A helical surface that mixes aromatic rings with lysines and glutamates poses two problems for a binder. Its nonpolar parts reward being covered, while its charges are costly to strip of water unless they are given partners. Such a surface was the site here, on the NTP pyrophosphohydrolase MazG-like domain-containing protein of a Pseudobdellovibrionaceae bacterium, and the binder was a nanobody. All the structures were models, so every effect on binding should be read as a prediction rather than a measurement.

The target sequence was: MELKELTDKIAGICDTYVEKYEISKSQDWMLLKIQEELGELNSAYLKLTSRGRIGKATPAELEKNLQEEIADVLCFVLLFARERGIDPEEAIKNKWYKYFEIEKGNV

The starting nanobody was: QVQLVESGGGLVQPGGSLRLSCAASGSDFEYLSYGWYRQAPGKQRELVAHIGLTGSPDYADSVKGRFTISRDNAKNTVYLQMNSLKPEDTAVYYCNEQLSLSAFRDIGGRGGYDSWGQGTQVTVSS

A model of the two together, with the target as the first chain:
């Protein structure tokens, strides 16, 4: 699945959620969600590395939780880029491939 | 509002089969998860089967190997194929529509979303 197609499907899920829960979606809502999910990602990593409270969670559940929080962060970053009209693949190419091209002697 | 309409219930002998259908009226069917629940007289409503957006099923232990849940996104319909029916499967069966992703909690939103159909009676009796 191409990244654009994946992002469109994620947007459909998000739009359904916003509608069903009657969320007042503002421009900054996506940034607030990214920040929230980064906090949850940090918490998941602390638990996995024995630096947080794990309760009854098994190691397998801790690994799965980390994977899920990574997915949540990525989804909201992709949604924010989409909202701003930014193509993330092109943005990555322009920023990171530029460093690669500089090292190779850019023409 | 979404409406969920169950059909396919009825009277069947032990060992028989039934196929329940749940037709959903919303255009967002492919983005929602669905479940079949059942409630026998004097009992609490219990989950029978659940199917997520990707079609991954999950079953109560009491029905594993006998029941199959499926979904058809083109028809906005969820099915429950019930084989090898037993008297203890007698209940009203309810279709349920859910959206429950923890990533979407708590910013300007309400609690969890679910919606229920009116139910269809399944009776397994000789």
């Amino acid at each position: 699945m191409e990244l654009k197609e994946l992002t469109d499907k994620i947007a459909g899920i998000c739009d359904t959620y916003v509608e069903k829960y009657e969320i007042s979606k503002s421009q900054d809502w996506m940034l607030l969600k990214i920040q929230e999910e980064l906090g949850e990602l940090n918490s998941a990593y602390l638990k996995l590395t024995s630096r947080g409270r794990i309760g009854k969670a098994t190691p397998a559940e801790l690994e799965k939780n980390l994977q899920e929080e990574i997915a949540d962060v990525l989804c909201f970053v992709l949604l924010f880029a989409r909202e701003r009209g930014i193509d993330p693949e092109e943005a990555i190419k322009n920023k990171w491939y530029k460093y690669f091209e500089i090292e190779k002697g850019n023409v | 509002q979404v409406q969920l309409v169950e059909s396919g219930g009825g009277l069947v002998q032990p060992g028989g089969s039934l196929r329940l259908s749940c037709a959903a009226s919303g255009s967002d069917f492919e983005y929602l998860s669905y479940g079949w629940y059942r409630q026998a007289p004097g009992k609490q409503r219990e989950l029978v089967a659940h199917i997520g957006l990707t079609g991954s099923p999950d079953y109560a232990d009491s029905v594993k190997g006998r029941f199959t849940i499926s979904r058809d996104n083109a028809k906005n319909t969820v099915y429950l194929q019930m084989n090898s029916l037993k008297p203890e499967d007698t209940a009203v069966y309810y279709c349920n529509e859910q959206l429950s992703l923890s990533a979407f909690r708590d910013i300007g939103g309400r609690g969890g979303y679910d919606s229920w159909g009116q139910g269809t009676q399944v009776t397994v009796s000789s």

Residues were numbered sequentially along each chain, without an antibody numbering scheme. Every swap was made in the nanobody, and each mutant was built on and compared with the working design, the best one found up to that point.

G108A, in CDR3, left predicted binding about the same. Adding a methyl group narrows the backbone conformations open to a loop, but neither the starting nanobody nor this mutant could be placed on the target with confidence. The starting sequence remained the working design.

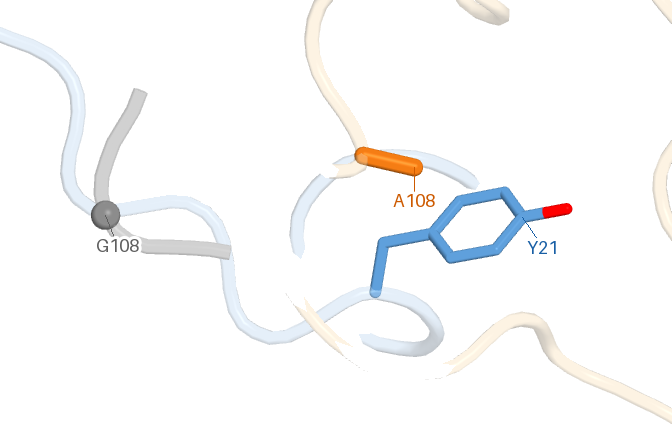
G108A near target Y21, with the old binder laid onto the new pose; in the close-ups, old side chains are gray, new ones orange and target residues blue. The close-ups each come from a single predicted structure, whose polar contacts are dashed; the text goes by what most predictions agree on, which may be fewer bonds.

With D106R, I107E and G108A together in CDR3, the nanobody was predicted to bind better. A defined complex now emerged. R106 formed salt bridges with target E36 and E40, acids that an aspartate would be expected to repel. E107 lay against target I23, W29 and K33 and paired with the lysine's charge, although it also came close to the like charge of E36. A108 rested on target Y21. Charge matching was a plausible source of the gain, but this comparison could not apportion the credit. All three swaps entered the working design.

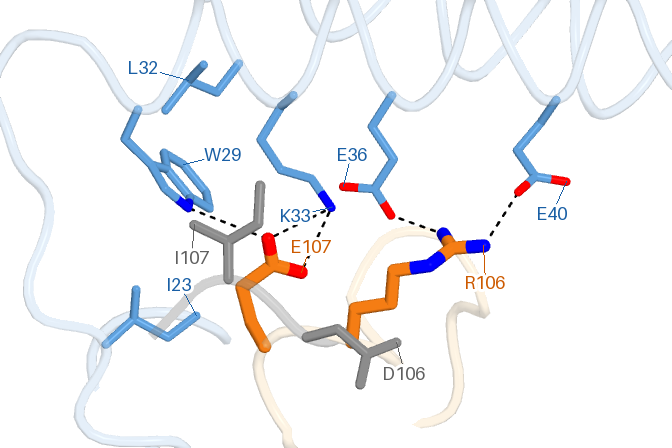
I107E and D106R with target I23, W29, L32, K33, E36 and E40.

The reversion E107I gave a poorer predicted binder. The glutamate had bridged to target K33, and with isoleucine back in its place the model no longer settled on a pose. R106 and A108 were therefore not enough by themselves, and the salt bridge may have outweighed the nearby repulsion. E107 stayed.

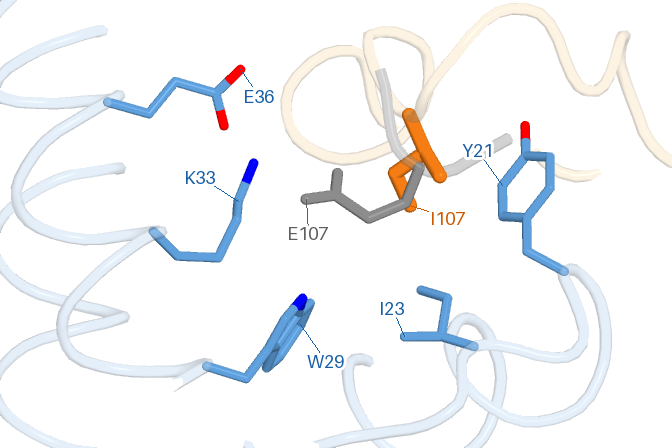
E107I with target Y21, I23, W29, K33 and E36.

Predicted binding was much weaker after F104V. This CDR3 phenylalanine had nestled among target C14, Y17, W29 and F76, a largely aromatic cluster, and the mutant had no reliable placement. Valine is hydrophobic too, but it probably lacked the reach and the flat face needed to fill that space.

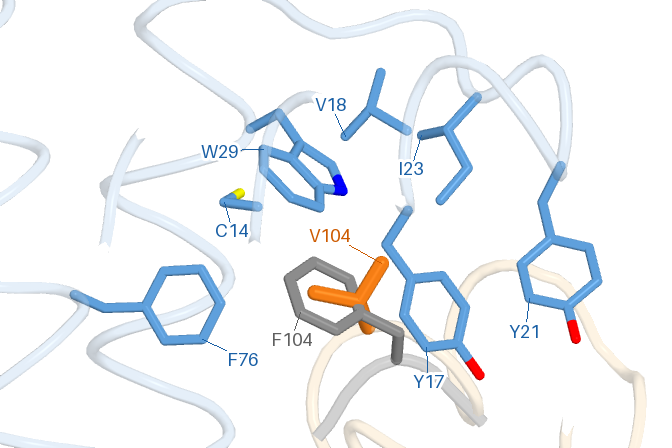
F104V with target C14, Y17, V18, Y21, I23, W29 and F76.

A mutant carrying L99Y, F104L and G112K, all in CDR3, was predicted to bind far worse. L99 had lain against target Y17, K20 and Y21, with a backbone hydrogen bond to Y21, whereas G112 only grazed that tyrosine. No dependable complex remained. Removing the ring at 104 was a likely cause, given the valine result, though the bulkier residue at 99 or the added charge at 112 could have contributed.

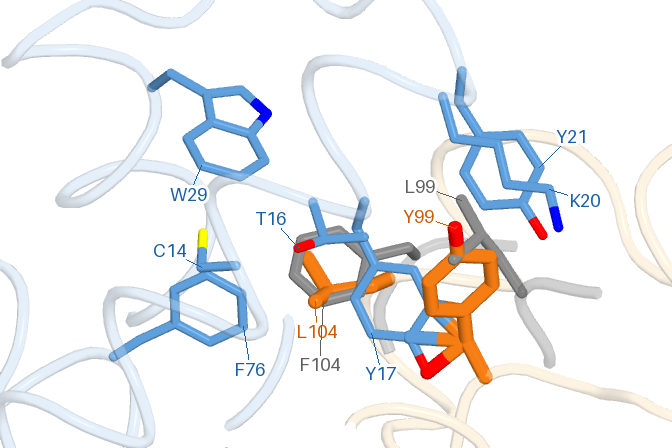
F104L and L99Y with target C14, T16, Y17, K20, Y21, W29 and F76.

Combining D28N in CDR1 with S100P and E107D in CDR3 weakened predicted binding. The pose became uncertain, and each swap offered a possible reason. Asparagine removed the charge with which D28 had paired with target K20. Proline, which has no amide hydrogen and restricts the chain, replaced a serine whose backbone had hydrogen-bonded to target Y17. Aspartate kept the charge at 107 but shortened its reach toward target K33.

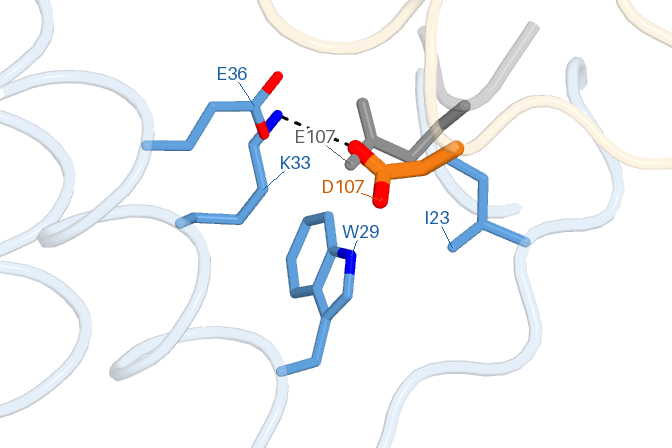
E107D with target I23, W29, K33 and E36.

L99R alone made a much poorer predicted binder. The leucine had covered target Y17, K20 and Y21, and with arginine the model found no convincing arrangement. A long cation presumably fitted badly where a compact hydrocarbon had lain between two rings and beside a lysine.

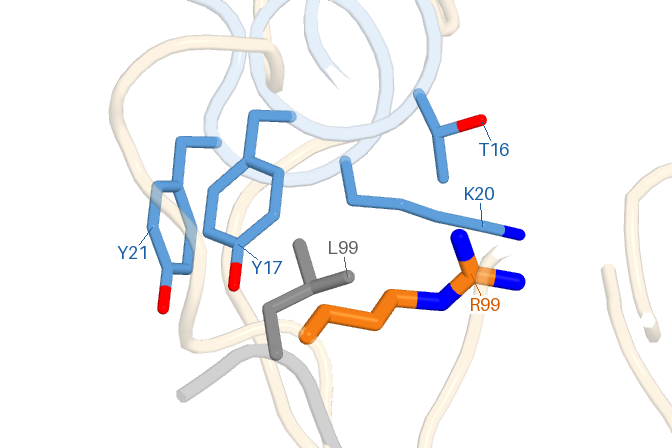
L99R with target T16, Y17, K20 and Y21, the mutant laid onto the earlier design's pose.

The CDR1 swap Y31Q was predicted to bind worse. Y31 had rested on target G12, I13 and T16, and the glutamine mutant could not be positioned reliably. A glycine leaves an open patch on a helix that a flat ring can cover, and a flexible, polar side chain was probably a poor substitute.

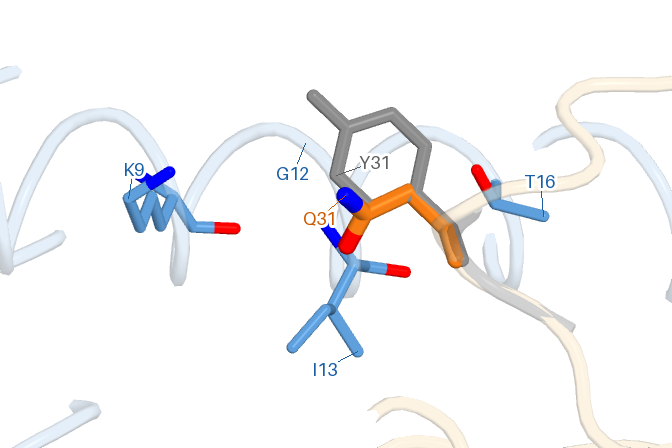
Y31Q with target K9, G12, I13 and T16, the mutant laid onto the earlier design's pose.

Predicted binding was weaker with Y31L, L99N and G112Y together. This mutant gave up the ring over target G12 and I13, put a polar amide where leucine had met target Y17 and Y21, and added bulk at 112. Its placement was uncertain and the effects were inseparable. Like the other mutants since the triple swap at 106 to 108, it was set aside.

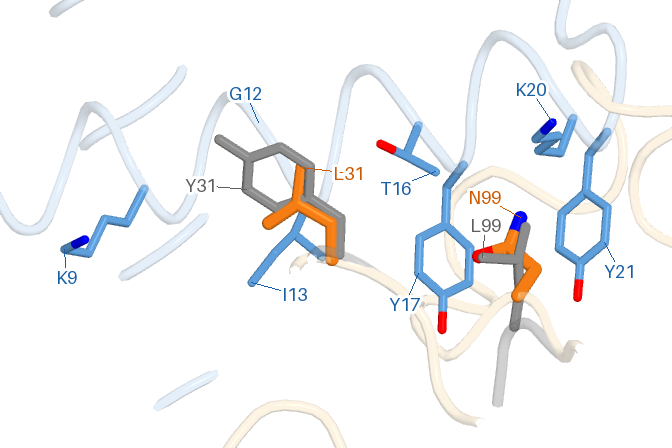
Y31L and L99N with target K9, G12, I13, T16, Y17, K20 and Y21, the mutant laid onto the earlier design's pose.

S100R, in CDR3, produced a better predicted binder. Arginine made the same backbone hydrogen bond to target Y17 as serine had, its side chain gained no target partner, and the nanobody's A103 lost its contact with target F76. The contacts thus did not explain the improvement. R100 joined the working design.

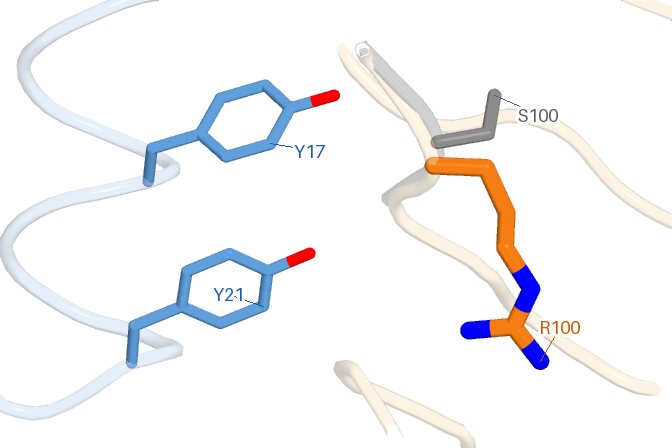
S100R with target Y17 and Y21.

With E107Y, predicted binding was stronger. The glutamate had touched target I23 and K33, bridging to the lysine while sitting near the negative E36. Tyrosine gave up that salt bridge but escaped the repulsion, spread over target Y21, I23 and W29, and hydrogen-bonded to W29. The nanobody's F104 also gained contact with target I23. A ring with a polar tip apparently suited this aromatic corner more than a charge did, and Y107 was carried forward.

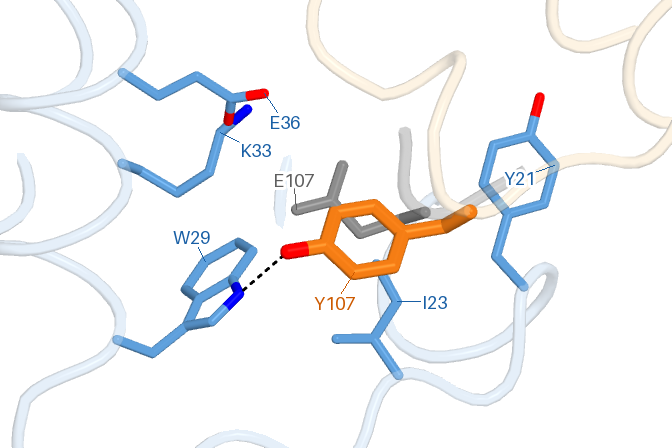
E107Y with target Y21, I23, W29, K33 and E36.

The mutant with D28Q, L32M and Y107F was predicted to bind worse. F107 covered the same three target residues as tyrosine but, lacking the hydroxyl, made no hydrogen bond to W29. In CDR1, Q28 exchanged the salt bridge with target K20 and the repulsion from target E19 for hydrogen bonds to both, and M32 only brushed target T16, on which the leucine had rested. Any of these small concessions might have mattered.

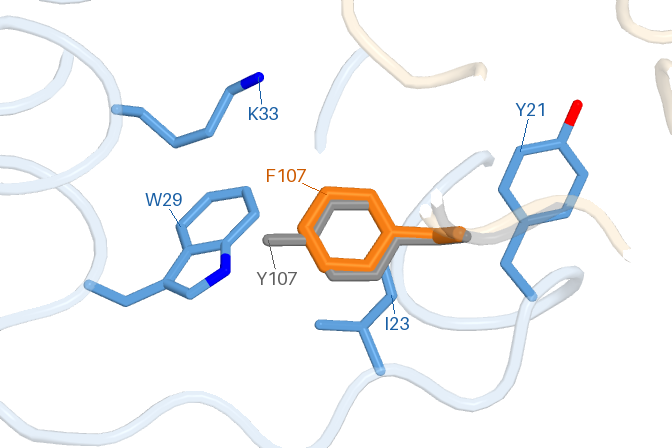
Y107F with target Y21, I23, W29 and K33.

L32I, an exchange of isomers in CDR1, gave a poorer predicted binder. Isoleucine still met target T16, but contacts shifted in CDR3. L99 lost both its contact with target T16 and its backbone hydrogen bond to target Y21, and A108 left that tyrosine. A new salt bridge from the nanobody's E97 to target K20 did not compensate. Branching closer to the backbone may have nudged the neighboring loop out of place.

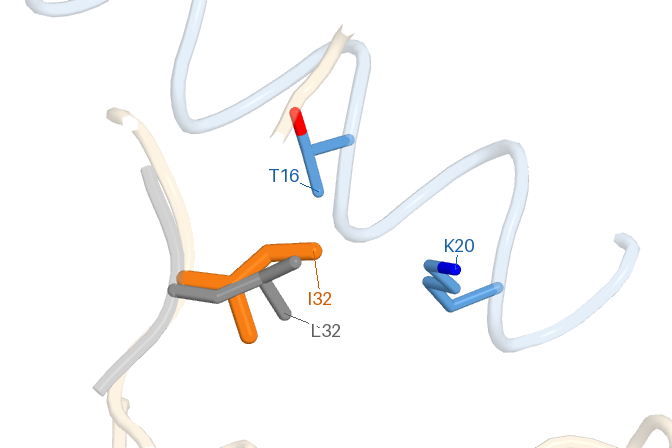
L32I with target T16 and K20.

Predicted binding became far weaker with R100L, R106D and Y107T. L100 kept the backbone bond to target Y17, but D106 found no lasting partner where arginine had bridged to target E36. T107 still touched target I23 and W29, without reaching Y21 or hydrogen-bonding to W29. L99 again lost its contact with target T16 and its bond to Y21. The charge reversal and the missing ring were both plausible causes, and a share for position 100 could not be excluded.

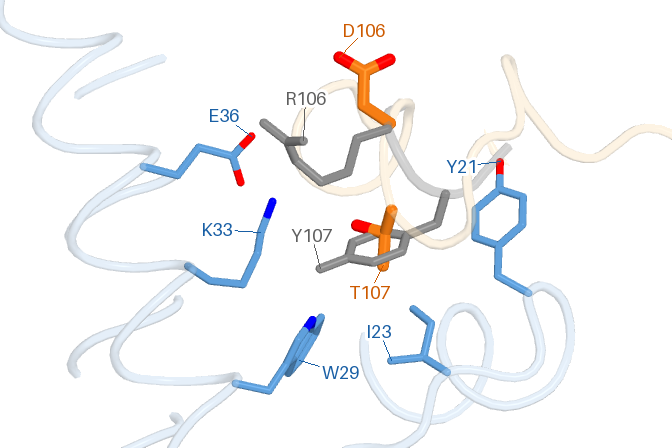
Y107T and R106D with target Y21, I23, W29, K33 and E36.

A103K, R106K and Y107I, all in CDR3, together made a much poorer predicted binder. Previously the backbone of A103 had hydrogen-bonded to target K33, R106 had paired with target E36, and Y107 had covered the aromatic corner. The mutant had no trustworthy pose. Adding a lysine beside the target's acids and keeping a positive charge at 106 did not rescue the combination, but neither lysine could be judged individually.

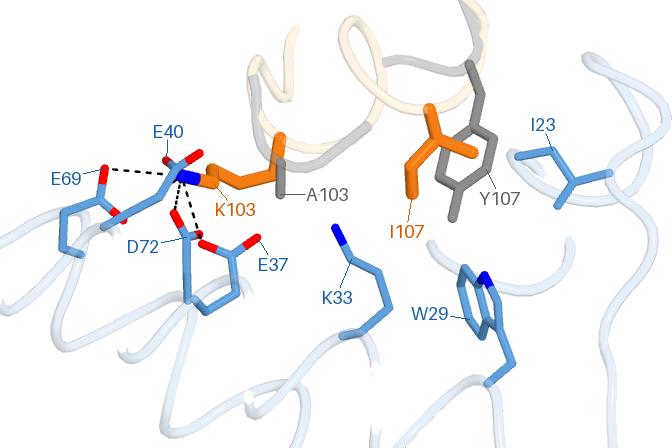
A103K and Y107I with target I23, W29, K33, E37, E40, E69 and D72.

Y107I on its own was predicted to bind far worse. Isoleucine lay against target I23, W29 and K33, but it missed Y21 and could not hydrogen-bond to W29. L99 and F104 also lost their hold on target Y21, including the backbone bond from L99, and a new backbone bond to it from G112 did not make up the difference. The tyrosine seemed to help the whole loop close around Y21, which hydrophobicity alone could not achieve.

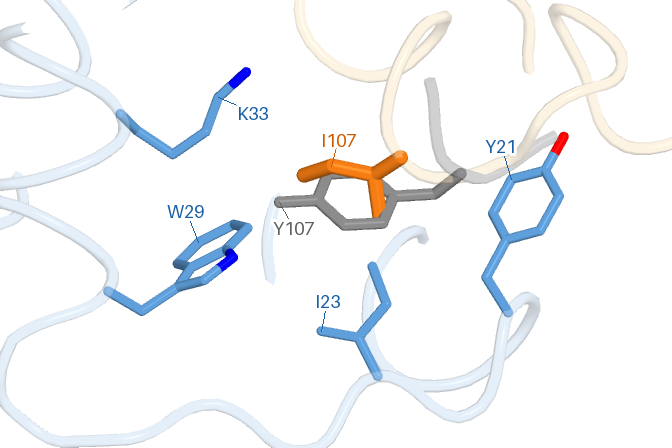
Y107I with target Y21, I23, W29 and K33.

F104V, now in the background containing R100 and Y107, again made predicted binding much weaker. The phenylalanine had by then been in contact with target C14, Y17, Y21, I23, W29 and F76, and without it the complex lost its definition. The gains elsewhere in the loop had evidently not relieved the need for this ring.

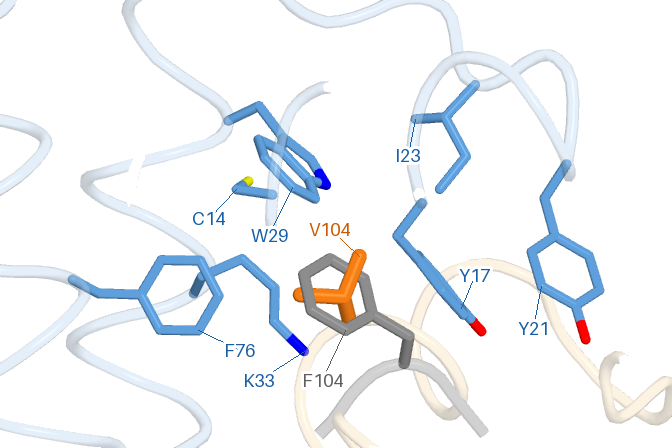
F104V with target C14, Y17, Y21, I23, W29, K33 and F76.

The R100K mutant was a far poorer predicted binder. Lysine preserved both the positive charge and the backbone hydrogen bond to target Y17, so the contacts offered no explanation. Arginine had now outperformed both serine and lysine, perhaps through an effect on the loop's own shape, and charge alone could not account for it.

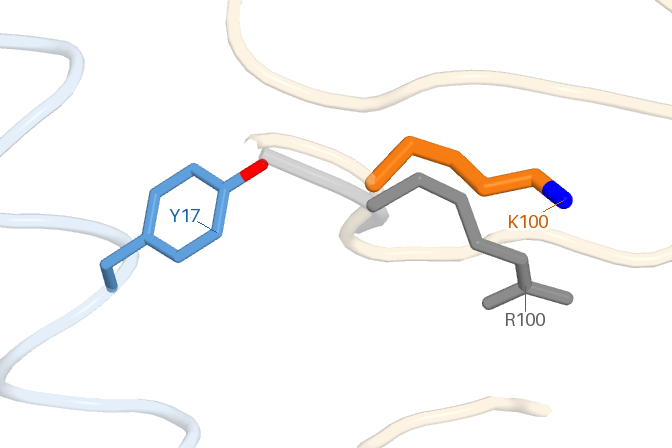
R100K with target Y17.

With L32Y, L101I and F104Y, the nanobody was predicted to bind worse. Y32 touched target K20 as well as T16, while D28 lost its contact with T16 and its salt bridge to K20. I101 kept the leucine's packing and backbone bond with target Y17. Y104 stayed against target C14, Y17, Y21 and F76 but lost I23 and W29. The added hydroxyl may have shifted that ring, or the larger residue at 32 may have displaced D28; the mutant did not separate these possibilities.

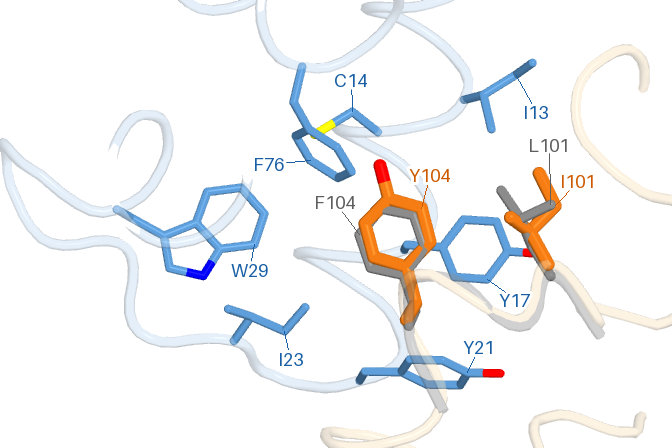
F104Y and L101I with target I13, C14, Y17, Y21, I23, W29 and F76.

The best design overall was the one reached with E107Y, which differed from the start by S100R, D106R, I107Y and G108A. It was predicted to bind far better than the starting nanobody, and its interface was modeled with confidence.

Its sequence was: QVQLVESGGGLVQPGGSLRLSCAASGSDFEYLSYGWYRQAPGKQRELVAHIGLTGSPDYADSVKGRFTISRDNAKNTVYLQMNSLKPEDTAVYYCNEQLRLSAFRRYAGRGGYDSWGQGTQVTVSS

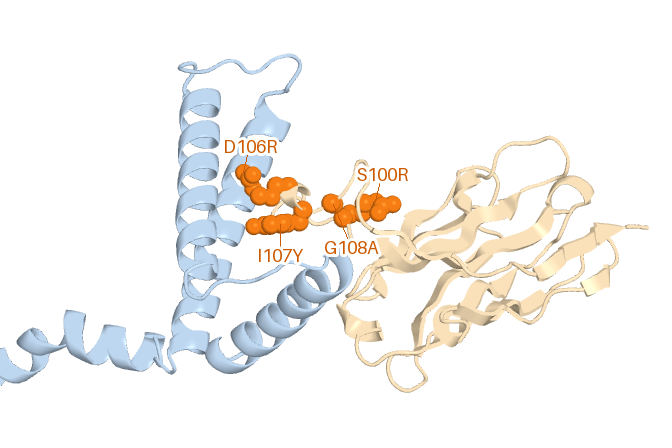
The whole final complex, with the target pale blue, the binder pale orange and the side chains that differ from the start as orange spheres.

The predictions favored a binder that filled the target's aromatic cluster with rings from CDR3. Phenylalanine at 104 lay among target C14, Y17, Y21, I23, W29 and F76, and tyrosine at 107 added both packing and a hydrogen bond to W29. Leucine at 99 covered target Y17 and Y21, while the backbone at 99, 100, 101 and 103 bonded to target Y21, Y17 and K33. Arginine was preferred at 100, for reasons the contacts did not reveal. From CDR1, a tyrosine at 31 and a leucine at 32 suited the target helix from G12 to T16. At the margins, D28 paired with target K20 and R106 with target E36, although neither was tested alone.

The predictions argued against small aliphatic replacements for the rings at 104 and 107, a positive charge at 99 and a flexible polar residue at 31. They also cautioned against assuming that similar residues were interchangeable, since isoleucine for leucine at 32 and lysine for arginine at 100 both weakened predicted binding.